# Antibody Fv design against DndE

## The starting interface

The starting design was an antibody Fv modelled against the DNA sulfur modification protein DndE from Aquificae. It straddled two neighbouring stretches of the target, with each chain mostly covering one. All structures and binding outcomes described here were computed, and none was measured in an experiment.

Target sequence: MKFNRIILDKKISQKLFILKGRTGLTPNILCRFGLILSLKDPTVPDPKWYKQDGQELMRHVLLGDLDTILICLFKQRAYRDGVNLKDEKLLLELFRAHINRGAELLYNRIKNLSSIKELIDL

Starting design: VH: EVKLVESGGDLVKPGGSLKLSCAASGFTFEDYFMSWVRQTPDKRLEWVATINQDGSEKYYPDSVKGRFTISRDNAKNTLYLQIDSLKSEDTAIYFCARQYLVPAMDYWGQGTSVTVSS VL: DIVMTQSPATLSVTPGDRVSLSCRASQTIGRQLHWYQQKSHESPRLLIKFADRLESGIPSRFSGSGSGSDFTLSINSVEPEDVGVYYCQNYIYGRLTFGGGTKLEIK

Co-folded model of the target and the binder:
Amino acid sequence: MKFNRIILDKKISQKLFILKGRTGLTPNILCRFGLILSLKDPTVPDPKWYKQDGQELMRHVLLGDLDTILICLFKQRAYRDGVNLKDEKLLLELFRAHINRGAELLYNRIKNLSSIKELIDL
Amino acid sequence: EVKLVESGGDLVKPGGSLKLSCAASGFTFEDYFMSWVRQTPDKRLEWVATINQDGSEKYYPDSVKGRFTISRDNAKNTLYLQIDSLKSEDTAIYFCARQYLVPAMDYWGQGTSVTVSS
Amino acid sequence: DIVMTQSPATLSVTPGDRVSLSCRASQTIGRQLHWYQQKSHESPRLLIKFADRLESGIPSRFSGSGSGSDFTLSINSVEPEDVGVYYCQNYIYGRLTFGGGTKLEIK
């Protein structure tokens, strides 16, 4: 799967900024936690729901040393969901959708601030 | 042009067996999940089976699990449904469908009719 | 298991009417809701995917809305050719569930 960066939805970028203030974690780390939450969610995110008008994340910043594992986990989920893995455009759209939805799921879980215990219980 | 053509529907007795086929053309068959959906006489739609690209994973609702077996032959571009221990409630029109972009079915065949009666 | 409840069961209308068909999921499904149309003696046809995304070739008078557990299919000016049964459908981990359908007919 080939890409150098992703651009998040502006509303998601704002939620990540709030999460950074609450947790002390940077947006790239928060997105990695969010991605795992999204991949565990039984529903498939809408690949075209999220706009590309917010924060830019370079791939090496977003994924870091976990690049291979996170991409493999994403592709395994996409394959299980019936995605044609030869459709590189759809895979990238779906990957962005998982990143955006994941950040949203994470935000909702810890927006009530005593929620470090909830994050640990993920 | 994507085309799906079902066959093998018949009038059968309770307890019998039947194998349905679906011939696919106009697309790269092995790249897609395929599903069987039936329509009962009351016009309800009921999903009955899904198979992944290479046939290594198969999914069924509890109502048909153990009696229905979905399979595919990618060399022949053909989807199959084996129905064993037929019951009167299996009376329906059986549609073959291509699963597009999880989890919608964007192309459907015309259906093949199965009637189970004594 | 997820139950999809469609209402009304039957809707009788006059051509030109604006109509809305309801689909409710027994648990939240985000936007993973698709709509199909089945005309008499035909196979189902995909109309709308992901709650509001109109399939190619479907007239613009059709639209979808909703997220979470409550969804609506709207036809802003019904035409006689729209007669048929409309189904909603979701997917959760390899399981597909259809609603019971709404029959649209002309008075």

Numbering is sequential along each chain. The light-chain loops lay along target K40 to W49, where light-chain R31 and R53 formed salt bridges with target D46. The heavy-chain loops covered target Y79 to L90, and CDR-H3 also reached target V44 and P47.

In each round a script mutated the current lead, the best design up to that point. Mutations were carried forward only if the variant ranked higher.

## Light-chain contacts along both stretches

Round 1 changed Q to M at light-chain position 32 in CDR-L1. The glutamine had rested against target T43 and V44 and hydrogen-bonded to the V44 backbone. Predicted affinity was far lower. The variant could not be placed reliably, but methionine lacks an amide, so loss of that bond was a plausible cause.

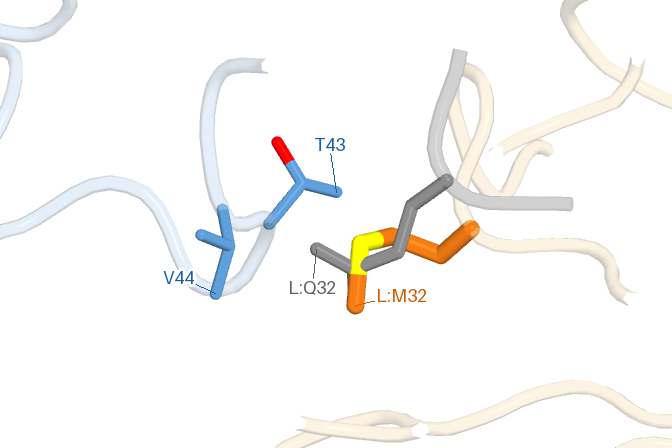
Q to M at light-chain position 32 beside target T43 and V44, with the old side chain gray, the new one orange and target residues blue. Only one of the repeated predictions is pictured each time, with dashes for its possible hydrogen bonds; the discussion ignores those that don't recur across predictions.

In round 2, Y became A at light-chain position 91 in CDR-L3, where the ring had only grazed target R80 and D81. The variant ranked far lower and had no dependable binding pose. Such faint contacts did not explain the drop, though the ring may have braced the surrounding loops.

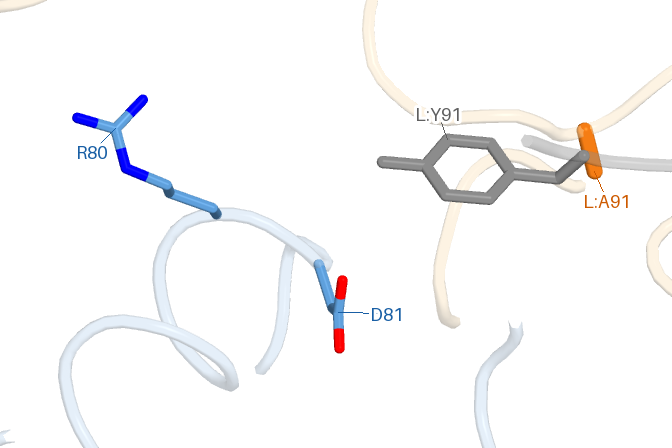
Y to A at light-chain position 91, with target R80 and D81.

Round 3 combined two light-chain mutations, F to L at position 50 and Y to F at position 93. F50 had lain against target D46 and P47, while Y93 had touched target P42 and R80 and hydrogen-bonded to the K40 backbone. The pair was predicted to impair binding severely. No trustworthy pose emerged, and the loss of either the F50 ring or the Y93 hydroxyl could have been responsible.

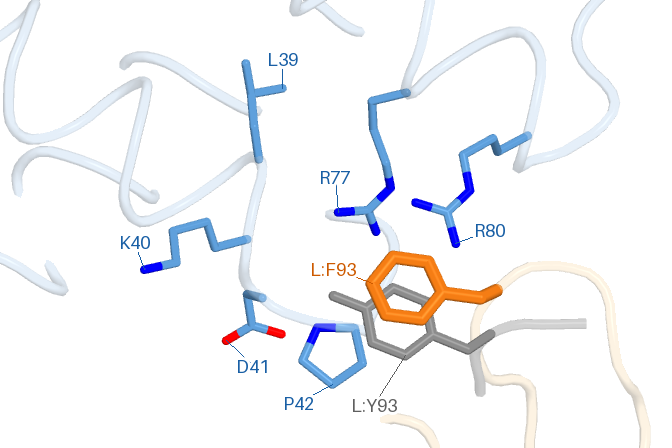
Y to F at light-chain position 93, with target L39, K40, D41, P42, R77 and R80.

## Heavy-chain loops near target N84

Round 4 changed D to N at heavy-chain position 31 in CDR-H1. The aspartate had contacted target N84 and formed a salt bridge with target K86. This variant was expected to be a weaker binder. Its placement was uncertain, but a neutral amide presumably gave up the attraction to the lysine.

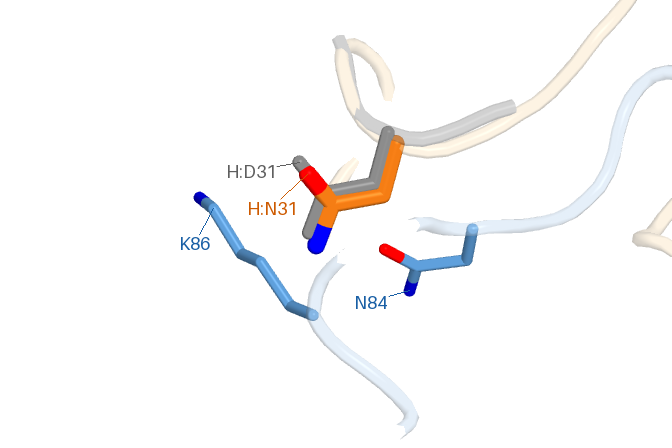
D to N at heavy-chain position 31, overlaid on the earlier design's pose, with target N84 and K86.

Round 5 tried Q to M at heavy-chain position 53 in CDR-H2, which had leaned on target Y79. The variant ranked higher and became the current lead. Methionine lay against target N84 instead, suggesting that a flexible, less polar side chain settled more easily on this loop.

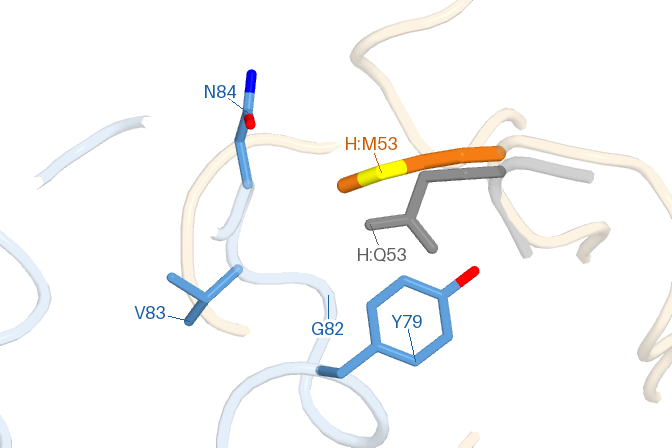
Q to M at heavy-chain position 53, with target Y79, G82, V83 and N84.

## Around the target loop from P42 to W49

In round 6, I became L at light-chain position 92, which had sat against target P42. Predicted affinity was lower. Leucine still met P42, but light-chain Y93 lost its hydrogen bond to target K40, so the different branching may have shifted CDR-L3.

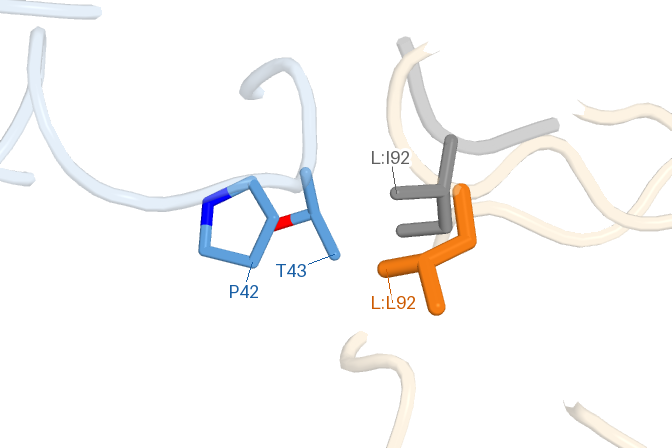
I to L at light-chain position 92, with target P42 and T43.

Round 7 changed D to S at light-chain position 52 in CDR-L2, where the aspartate had been close to target D46. The mutation was predicted to be helpful and was kept. Serine just brushed target W49, light-chain F50 reached target P45, and heavy-chain D31 gained a hydrogen bond to target N84. Relief of charge repulsion probably outweighed two losses: the salt bridge from light-chain R31 to target D46 and the bond from light-chain Y93 to target K40.

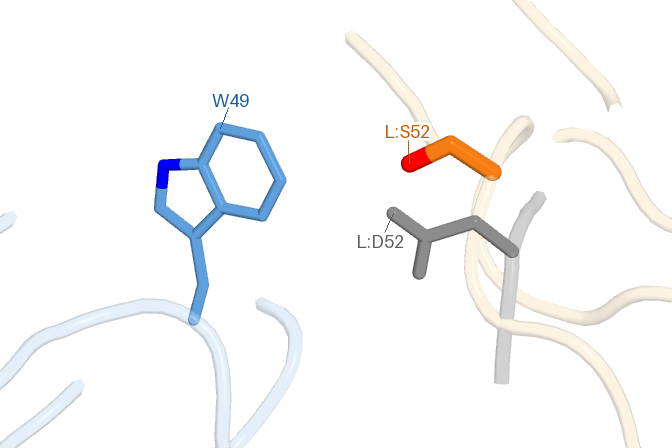
D to S at light-chain position 52, with target W49.

Round 8 paired P to I at heavy-chain position 103 with Y to R at light-chain position 93. The proline had made no lasting target contact, and the tyrosine had rested on target P42. Predicted affinity was higher, and both mutations entered the current lead.

Isoleucine made a nonpolar contact with target V44, while arginine stayed on P42 and added a hydrogen bond between their backbones. Heavy-chain M53 and L101 reached target G82 and V83, respectively, although heavy-chain D31 no longer lay against target N84. Either mutation, or both, could have supplied the benefit.

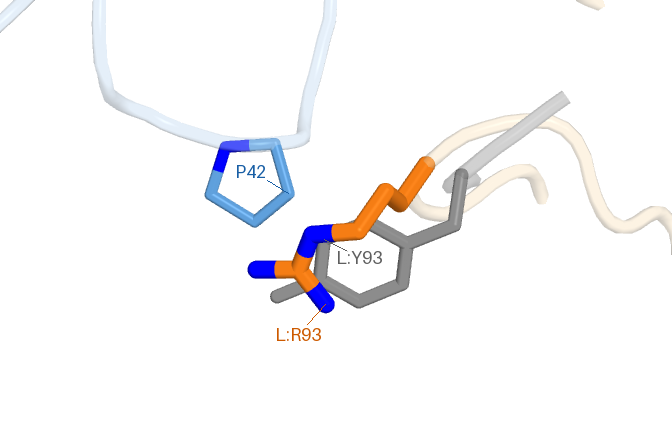
Y to R at light-chain position 93, with target P42.

## CDR-H3 and its neighbours

Round 9 changed I to W at heavy-chain position 103, which had been touching target V44. The variant ranked far lower. Tryptophan left V44 and merely skimmed target R80, D81 and G82, while heavy-chain M53, L101 and V102 lost contacts along target D81 to V83. The bulky ring probably displaced the loops. Gains elsewhere, including a salt bridge from heavy-chain D31 to target K86, did not compensate.

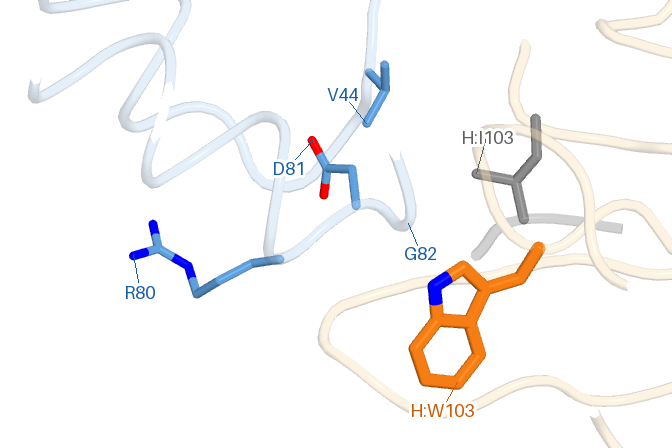
I to W at heavy-chain position 103, with target V44, R80, D81 and G82.

Round 10 tested F to L at light-chain position 50 alone. By then the ring spanned target P45, D46 and P47. The mutation was predicted to be very harmful, and the complex could not be modelled with confidence. Leucine likely could not replace a flat aromatic face against these prolines. This mutation might therefore have been enough to explain round 3.

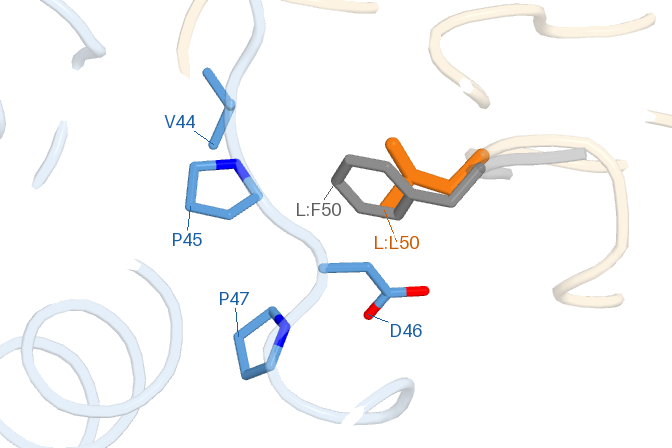
F to L at light-chain position 50, with target V44, P45, D46 and P47.

Round 11 made two heavy-chain mutations, F to Y at position 33 and V to P at position 102. F33 had covered target G82, and V102 had sat against target D81, with a hydrogen bond joining their backbones. The result was expected to be a much weaker binder, and its pose was unresolved. Proline cannot donate a backbone hydrogen bond, and the added hydroxyl may have crowded G82, but neither effect was isolated.

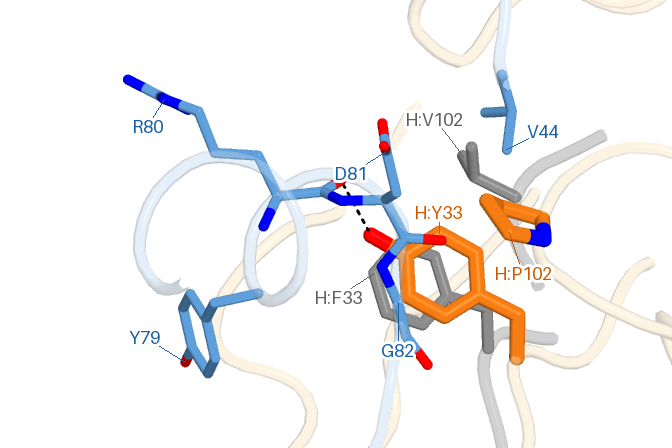
F to Y at heavy-chain position 33 and V to P at heavy-chain position 102, with target V44, Y79, R80, D81 and G82.

## CDR-L1 beside target V44 and W49

In round 12, Q became E at light-chain position 32, which had touched target T43 and hydrogen-bonded to the V44 backbone. The variant ranked lower. Glutamate kept both interactions and also lay against V44, so the contacts did not explain the decline. A negative charge near the loop carrying target D46 may have been costly.

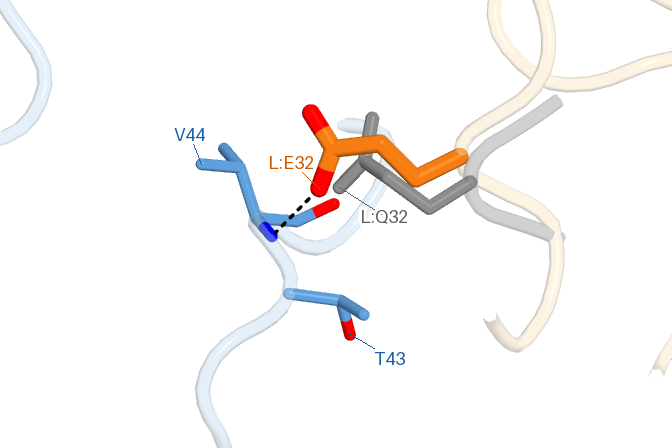
Q to E at light-chain position 32, with target T43 and V44.

Round 13 changed R to Y at light-chain position 31, where arginine had lain against target W49. This was predicted to impair binding. Tyrosine retained W49, touched target D46 and hydrogen-bonded to its backbone. Those additions perhaps counted for less than a positive charge near the aspartate.

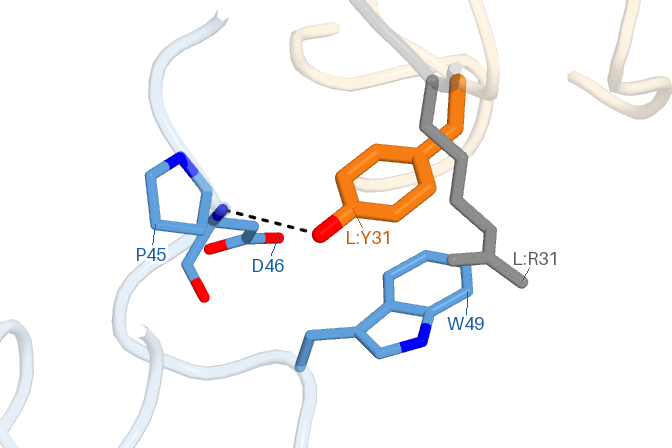
R to Y at light-chain position 31, with target P45, D46 and W49.

## CDR-H2 over target Y79 to N84

Round 14 tried M to F at heavy-chain position 53, where methionine by then covered target G82, V83 and N84. The mutation was predicted to improve binding and joined the current lead. Phenylalanine held those contacts and added target Y79, while heavy-chain F33 reached target R80. The broad ring seemed to fill this surface more completely.

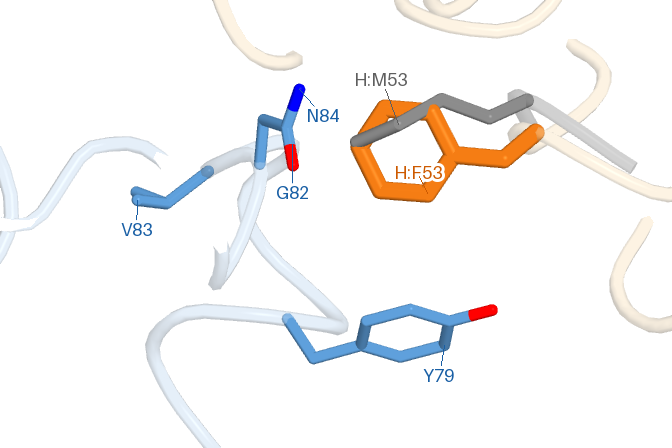
M to F at heavy-chain position 53, with target Y79, G82, V83 and N84.

Round 15 changed F to L at heavy-chain position 53, which had contacted target Y79 and G82 to N84. Predicted affinity was lower. Leucine reached only N84, suggesting that hydrophobicity could not substitute for the ring's breadth. Heavy-chain N52 gained a hydrogen bond to target Y79, but heavy-chain F33 left target R80, light-chain Y91 left target V44, and light-chain R93 lost its backbone bond to target P42.

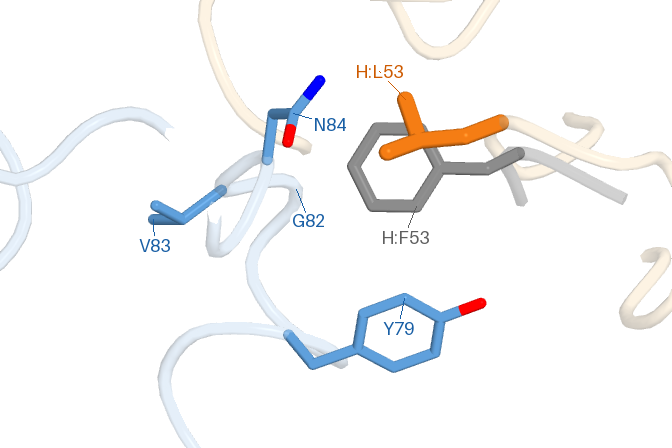
F to L at heavy-chain position 53, with target Y79, G82, V83 and N84.

## The whole interface

The best design came from round 14. It ranked far higher than the start and had a confidently predicted interface. Its heavy-chain mutations were Q to F at position 53 and P to I at position 103, and its light-chain mutations were D to S at position 52 and Y to R at position 93.

Final design: VH: EVKLVESGGDLVKPGGSLKLSCAASGFTFEDYFMSWVRQTPDKRLEWVATINFDGSEKYYPDSVKGRFTISRDNAKNTLYLQIDSLKSEDTAIYFCARQYLVIAMDYWGQGTSVTVSS VL: DIVMTQSPATLSVTPGDRVSLSCRASQTIGRQLHWYQQKSHESPRLLIKFASRLESGIPSRFSGSGSGSDFTLSINSVEPEDVGVYYCQNYIRGRLTFGGGTKLEIK

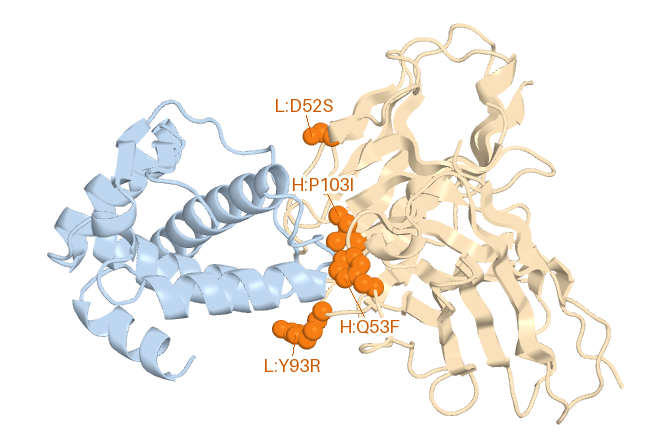
The final complex, with the target pale blue, the binder pale orange and side chains that differ from the start as orange spheres.

Along target P42 to W49, the predictions favored an aromatic ring at light-chain position 50, a neutral amide at 32, tyrosine at 91 and isoleucine at 92. Near target D46 they favored neutral light-chain S52 and positive R31, with light-chain R53 supplying the salt bridge. Heavy-chain I103 on target V44 and light-chain R93 on target P42 were favored as a pair.

Along target Y79 to K86, they favored a broad aromatic side chain at heavy-chain position 53 and aspartate over asparagine at 31. Heavy-chain F33 and the backbone bond from heavy-chain V102 to target D81 completed this patch.

The predictions argued against acidic side chains near target D46, smaller replacements for the rings at light-chain 50 and 91 or heavy-chain 53, tryptophan at heavy-chain 103, and the combination of heavy-chain Y33 and P102.